The target is a DUF1573 domain-containing protein from a Chitinophagaceae bacterium, and the sequence used may be one domain of it. The binder is a nanobody (VHH).

Target sequence: MKRIVLVCSLFLLVQQLVAQTQVTVATDIDKLLSFTNADYDMGKIPSGKPLEYNVVIKNISKDTVVLKEVTAGCGCTTPKYRANEKIAPGKSTFITLGFNGGASGPFSKTAVISFTNGLNKPVQFKGVAVADSTAAKPVNSN

Starting nanobody: QVQLVESGGGLVQAGGSLRLSCAASGSDLSNNNMGWYRQAPGKQRELVAAILSDDDTIYADSVKGRFTLSRDNAKNTVYLQMNSLKPEDTAVYYCNVFDRHLYWGQGTQVTVSS

Modelled complex:
Amino acid sequence: MKRIVLVCSLFLLVQQLVAQTQVTVATDIDKLLSFTNADYDMGKIPSGKPLEYNVVIKNISKDTVVLKEVTAGCGCTTPKYRANEKIAPGKSTFITLGFNGGASGPFSKTAVISFTNGLNKPVQFKGVAVADSTAAKPVNSN
Amino acid sequence: QVQLVESGGGLVQAGGSLRLSCAASGSDLSNNNMGWYRQAPGKQRELVAAILSDDDTIYADSVKGRFTLSRDNAKNTVYLQMNSLKPEDTAVYYCNVFDRHLYWGQGTQVTVSS
């Protein structure tokens, strides 16, 4: 009798936790993985000129996490990564996000980094694409 | 501003060794992410090895156990020791650094003959 009541109460709590866990899982990923450049500002870039940057991922949890895939929100964004890369506790890795520069004016683009155990991290980059050749660009001291 | 110069490429017989250097100016390579990439003719540029800001290293599966990264912070230089070279290692090798943006060197040719 008490075990049946406890199971029903736990079932109701699990239903509420599933709704909160979907929100909490998105929030809790930052307690398991540390991200550098998850929200990246490219500044002013020349329209149509590709630019790349890295998102660094450190495993701050006690379990190995596997990088599964990176899904871009548009064809204008090219993720480069090593699928199925294992990230041991305390280890770091990175992905590269490339933007082809296909924008005019302000832009904001997204990608989702997917890991094992339903862990997903939305990342974004933004900037302002200008047609002028005087737009800021990565510096090569050539 | 940021300038990267690769050196140490050349022609070597299979089974041989080369040591590539990437010297930087305008960016402090200590605590920055650095990578070695290679591009064979008609192929996409691929990651060979990287050293991250926390000194963690990553190697492509094809080079694990043969290639070794090291860093000399006093010289602001990263090295790639390449041992047991194979003809499929033939490529132009590029280093990069991430210092708010990715900066690339101009590349050094490595040719491994049978």

The site lies mostly on β-strands and includes target residues Tyr40, Leu51 to Asn54 and Lys91 to Phe94, along with nearby loops. Numbering is sequential along each chain and follows no antibody scheme. All structures here are computed, and the effect of each substitution is inferred from the modelled interface, not measured. Each variant is made from the best design so far, called the incumbent, and compared with it.

## Variant 1: L52G

Binder Leu52, in CDR2, rests against target Ser92, Thr93 and Phe94. What happens when L52G removes its side chain?

Result: The substitution is predicted to impair binding. No reliable pose emerges, but glycine plausibly leaves a gap over this strand and loosens the loop.

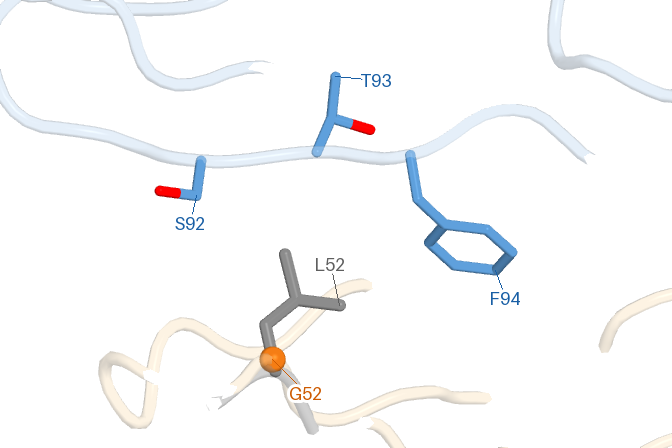
L52G overlaid on the earlier pose, with the old side chain gray, the new residue orange and target Ser92, Thr93 and Phe94 blue. Here and below, any dashes link polar atoms that lie close in one sampled model; the description keeps to bonds found in a majority of the models.

## Variant 2: L102G

In CDR3, binder Leu102 lies against target Glu52. How does L102G fare?

Result: Predicted binding is about the same, so the incumbent stays. Gly102 has no consistent partner and the pose shifts. Binder Ala50 and Leu52 lose contacts, while new ones, including a salt bridge from binder Asp54 to target Lys58, may compensate.

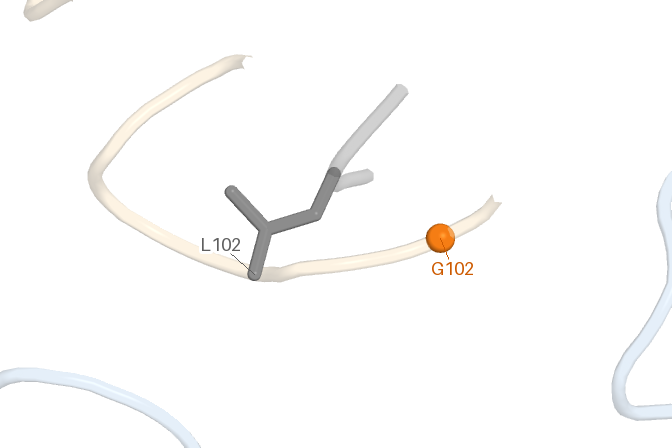
L102G, with the earlier binder overlaid on the new pose.

## Variant 3: A50D

Binder Ala50, in CDR2, touches target Phe94. What does A50D do?

Result: The change is computed to be unfavorable, and the binder cannot be placed with confidence. A carboxylate beside an aromatic ring would probably shed water without gaining a polar partner.

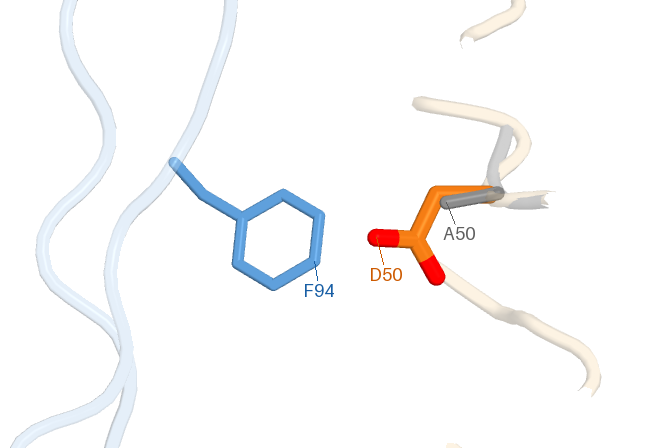
A50D overlaid on the earlier pose, beside target Phe94.

## Variant 4: H101V

Binder His101, in CDR3, contacts target Leu51. What follows from H101V?

Result: Valine is expected to enhance affinity greatly, and this variant becomes the incumbent. Val101 still meets Leu51, so the likely gain is chemical: a nonpolar side chain suits leucine better than a polar imidazole does.

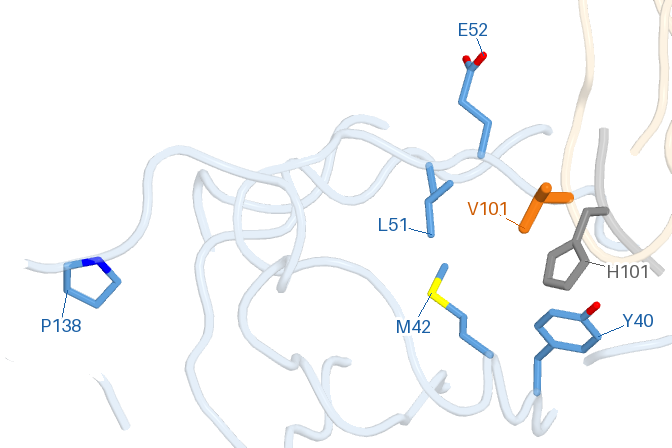
H101V among target Tyr40, Met42, Leu51, Glu52 and Pro138.

## Variant 5: N33L/F98Q/V101I

Binder Asn33, in CDR1, grazes target Asn54 and Val56. In CDR3, Phe98 lies against target Tyr53 and Asn54, and Val101 against target Leu51. How does N33L/F98Q/V101I compare?

Result: The set is predicted to improve binding and is carried forward. Leu33 reaches target Asn54 and Phe94, and Ile101 stays on Leu51. Gln98 keeps the phenylalanine's neighbors while adding hydrogen bonds to target Tyr40 and the Asn54 backbone. Fuller packing and polar pairing may both contribute, but no substitution can be credited alone.

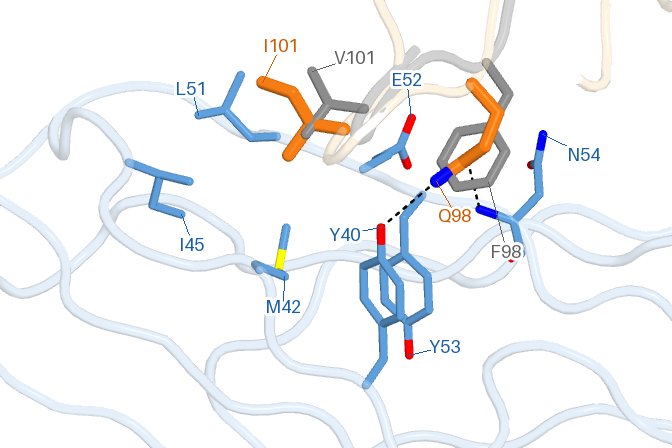
F98Q/V101I with target Tyr40, Met42, Leu51, Tyr53 and Asn54.

## Variant 6: L33P/A50G/D56L

Binder Leu33 touches target Asn54 and Phe94, and binder Ala50 also meets Phe94. In CDR2, Asp56 forms a salt bridge with target Lys91 and a hydrogen bond to the target's Ser92 backbone. What is the effect of L33P/A50G/D56L?

Result: Together these are expected to hurt badly, and no dependable pose is found. Proline could distort CDR1, glycine removes a methyl contact and leucine cannot make aspartate's polar bonds, though their shares of the loss are unknown.

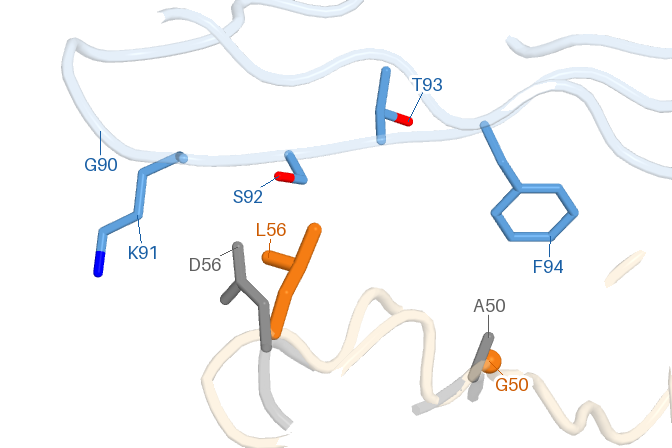
A50G/D56L with target Gly90 through Phe94.

## Variant 7: Q98Y

Binder Gln98 sits against target Tyr53 and hydrogen-bonds to target Tyr40 and the Asn54 backbone. What does Q98Y bring?

Result: Tyrosine is computed to be strongly unfavorable, leaving the pose uncertain. Phenylalanine was accommodated here earlier, so a ring alone is an incomplete explanation. Losing the amide's bonds while having to fit an extra hydroxyl may be the problem.

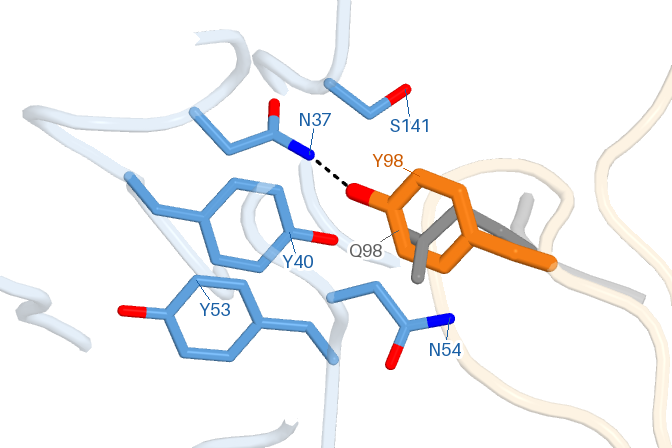
Q98Y near target Asn37, Tyr40, Tyr53 and Asn54.

## Variant 8: L33F

Binder Leu33 lies against target Asn54 and Phe94. How does L33F change things?

Result: Phenylalanine is expected to help, giving a new incumbent. It keeps both partners, and its broad ring probably covers them better. Binder Leu52 gains contact with Phe94 as binder Ala50 largely loses it. In CDR3, Arg100 adds a hydrogen bond to the target's Asp41 backbone, and Leu102 reaches target Tyr53.

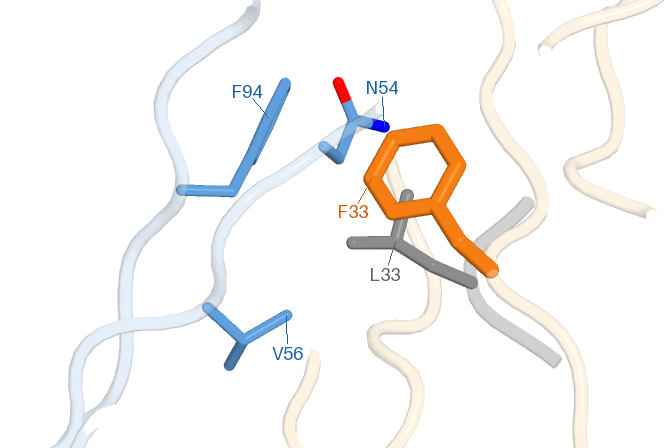
L33F beside target Asn54, Val56 and Phe94.

## Variant 9: L52S

Binder Leu52 now spans target Val56, Ser92, Thr93 and Phe94. What comes of L52S?

Result: Serine is expected to reduce affinity. It only brushes Val56, and despite some new contacts nearby, binder Asp54 loses its hydrogen bond to Ser92 and binder Asp56 its salt bridge to target Lys91. As with L52G, the inference is that this position needs nonpolar bulk to seat CDR2.

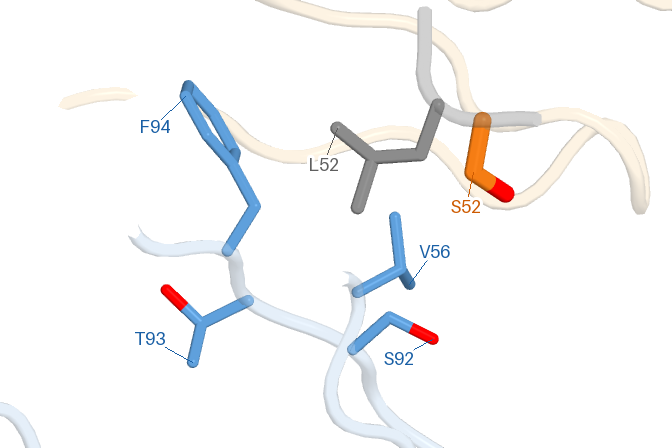
L52S with target Val56, Ser92, Thr93 and Phe94.

## Variant 10: F33L/D54N/Y103G

Binder Phe33 contacts target Asn54 and Phe94, Asp54 in CDR2 hydrogen-bonds to target Ser92, and Tyr103 in CDR3 touches target Ala136. How does F33L/D54N/Y103G fare?

Result: The combination is predicted to impair binding severely. Leu33 keeps the same partners, but the binder's Asn54 scarcely reaches Ser92 and Gly103 has no stable contact. The pose shifts, with CDR3 gaining contacts and CDR2 losing them. Undoing L33F probably accounts for part of the loss, while the other substitutions are not tested alone.

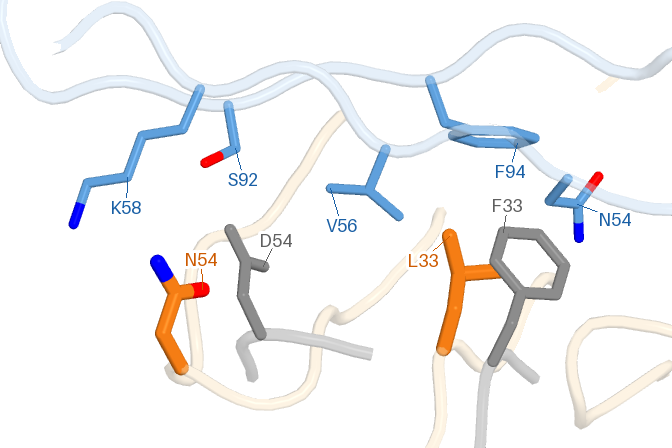
F33L/D54N with target Asn54, Val56, Lys58, Ser92 and Phe94.

## Variant 11: S53D

Binder Ser53, in CDR2, skims target Thr36 and Val56. What does S53D do?

Result: The substitution is computed to be roughly neutral and is not kept. Asp53 makes only glancing contact with those residues and target Asn37, so its charge probably remains in water at the rim.

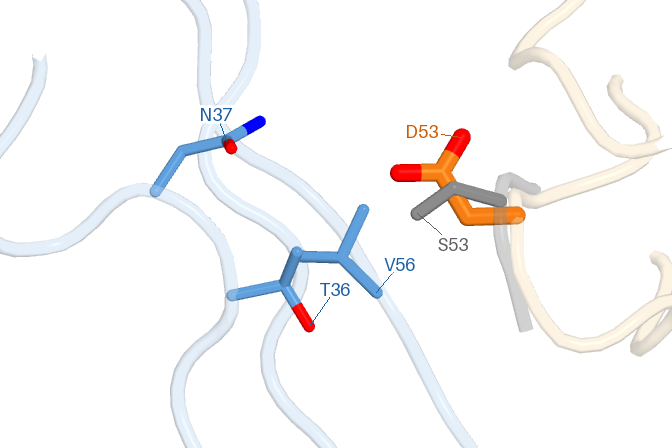
S53D near target Thr36, Asn37 and Val56.

## Variant 12: D54S/D56G/Q98L

Binder Asp54 and Asp56 hydrogen-bond to target Ser92, and Asp56 also pairs with target Lys91. Binder Gln98 bonds to target Tyr40 and the Asn54 backbone. What follows from D54S/D56G/Q98L?

Result: This set is expected to reduce affinity sharply, and it yields no trustworthy pose. Disturbing polar bonds in CDR2 and CDR3 at once is a plausible cause, but the effects cannot be separated.

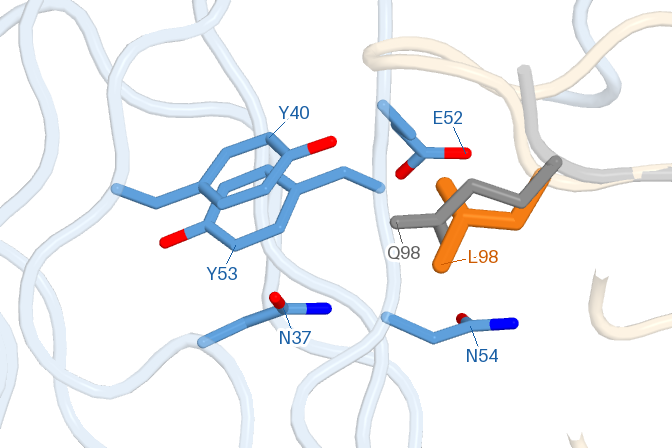
Q98L overlaid on the earlier pose, with target Asn37, Tyr40, Glu52, Tyr53 and Asn54.

## Variant 13: A50F

In the incumbent, binder Ala50 only just reaches target Phe94. What happens with A50F?

Result: The substitution is computed to be highly unfavorable. Phe50 does contact Phe94, but binder Phe33 loses that ring and meets target Val56 instead. Binder Asp54 also loses its bond to target Ser92, and binder Asp56 its salt bridge. The added bulk seems to displace better interactions.

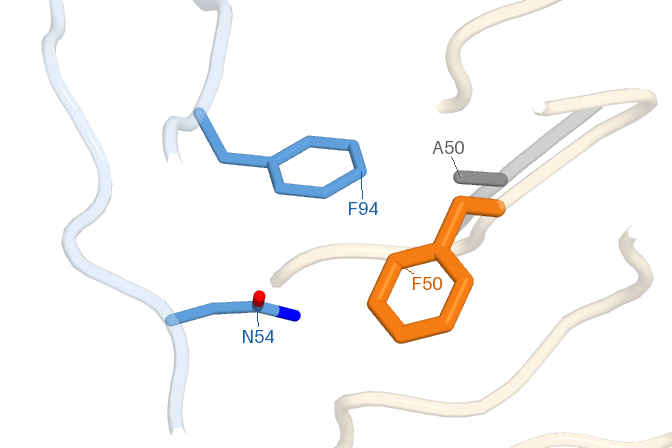
A50F beside target Asn54 and Phe94.

## Variant 14: I58L

Binder Ile58, in CDR2, rests on target Thr93 and Phe94. How does I58L compare?

Result: Expected affinity hardly moves, and isoleucine stays. Leu58 keeps both contacts, and the binder's framework Leu47 picks up target Arg82. Either branching pattern apparently fits this surface.

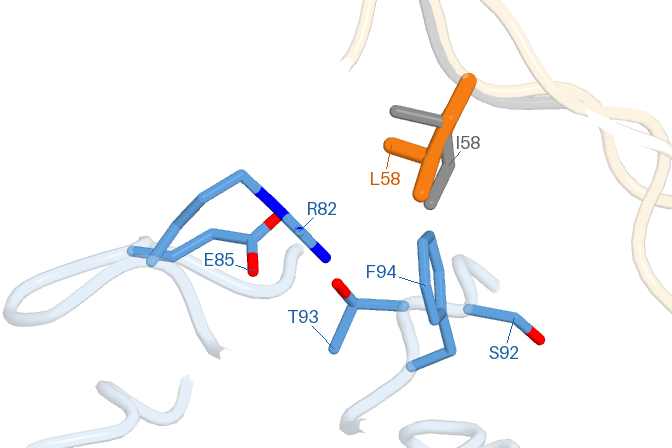
I58L with target Arg82, Glu85, Ser92, Thr93 and Phe94.

## Variant 15: Q98N

Binder Gln98 lies along target Tyr53 and Asn54, linking target Tyr40 to the Asn54 backbone by hydrogen bonds. What is the effect of Q98N, an amide shorter by one methylene?

Result: Asparagine is predicted to impair binding. It retains the backbone bond and the Tyr53 contact, but loses the Tyr40 bond and the close fit against Asn54. Glutamine's length appears necessary to reach both bonding partners.

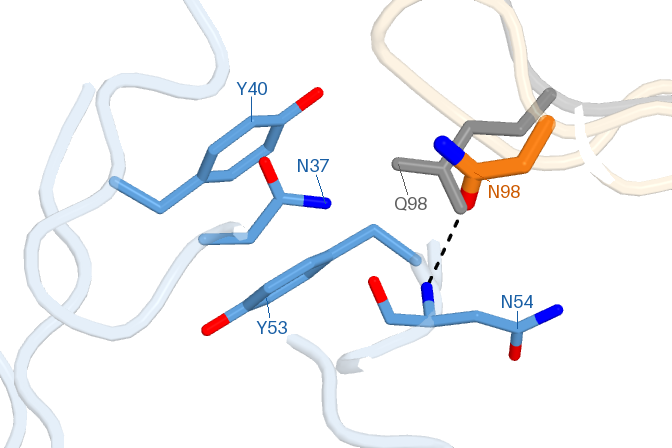
Q98N near target Asn37, Tyr40, Tyr53 and Asn54.

## Variant 16: D56Y

Binder Asp56 sits against target Lys91 and Ser92, with a salt bridge to the first and a hydrogen bond to the backbone of the second. What does D56Y do?

Result: Binding is predicted to be essentially unchanged, and the incumbent stands. Tyr56 touches both residues without either polar bond. Its larger surface may compensate, or the salt bridge may be worth little, as is common for those exposed to water.

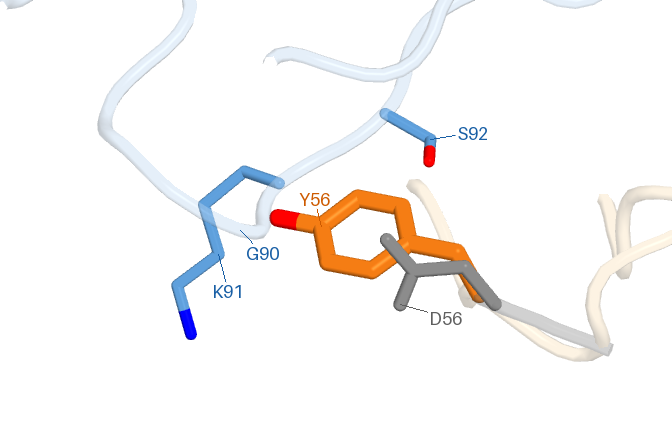
D56Y beside target Gly90, Lys91 and Ser92.

## Variant 17: S53A/R100F/L102D

Binder Ser53 grazes target Thr36 and Val56. Binder Arg100 touches target Met42 and hydrogen-bonds to target Tyr40 and Asp41. Binder Leu102 lies along target Glu52 to Asn54, pairing backbone to backbone with Glu52. How does S53A/R100F/L102D fare?

Result: These substitutions are expected to hurt greatly, and the pose is unresolved. Since position 53 tolerated aspartate, suspicion falls on CDR3, where phenylalanine lacks arginine's polar reach and Asp102 might repel Glu52. Neither cause is isolated.

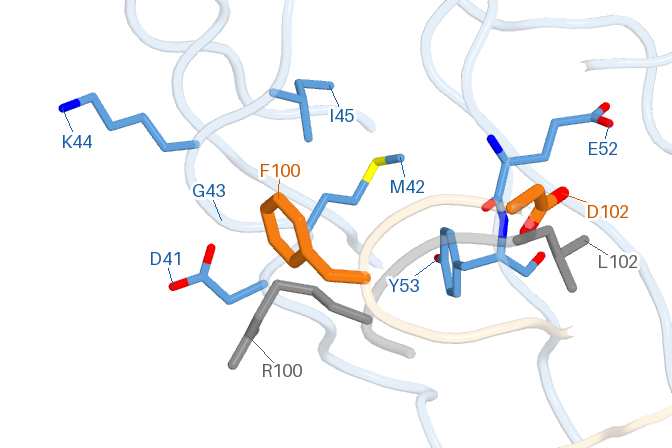
R100F/L102D overlaid on the earlier pose, with target Asp41 through Ile45, Glu52 and Tyr53.

## Variant 18: I101N

Binder Ile101 contacts target Met42 and Leu51. What comes of I101N?

Result: A large drop in affinity is predicted. Asn101 keeps Leu51 but loses Met42, and a new hydrogen bond from binder Gln98 to target Asn54 does not offset the change. Together with H101V, this suggests that polar groups are costly to bury on this patch.

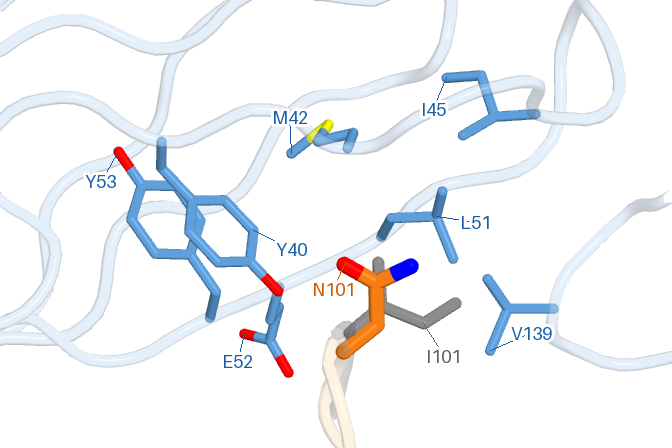
I101N among target Tyr40, Met42, Ile45, Leu51 and Tyr53.

## The final design

The best design is variant 8, which carries N33F/F98Q/H101I relative to the start. It is predicted to bind far better than the starting nanobody, and its interface is modelled with confidence.

Final sequence: QVQLVESGGGLVQAGGSLRLSCAASGSDLSNNFMGWYRQAPGKQRELVAAILSDDDTIYADSVKGRFTLSRDNAKNTVYLQMNSLKPEDTAVYYCNVQDRILYWGQGTQVTVSS

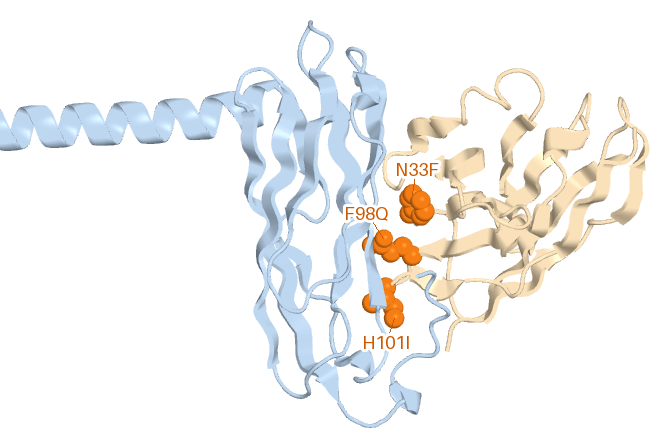
The final complex, with the target pale blue, the binder pale orange and the side chains that differ from the start as orange spheres.

## What this target wants

In CDR3, the predictions favor a branched nonpolar residue at binder position 101, valine or isoleucine, facing the target's Leu51 and Met42 patch. At 98 they favor glutamine, which reaches both target Tyr40 and the Asn54 backbone. Around target Phe94, they favor an aromatic ring at binder position 33, leucine at 52 and a small alanine at 50.

Other binder positions look more forgiving. Aspartate at 53, tyrosine at 56, leucine at 58 and, in the starting design, glycine at 102 each leave predicted binding about level.

The predictions argue against polar residues at 101, a shorter amide or tyrosine at 98, small residues at 52, and either negative charge or bulk at 50.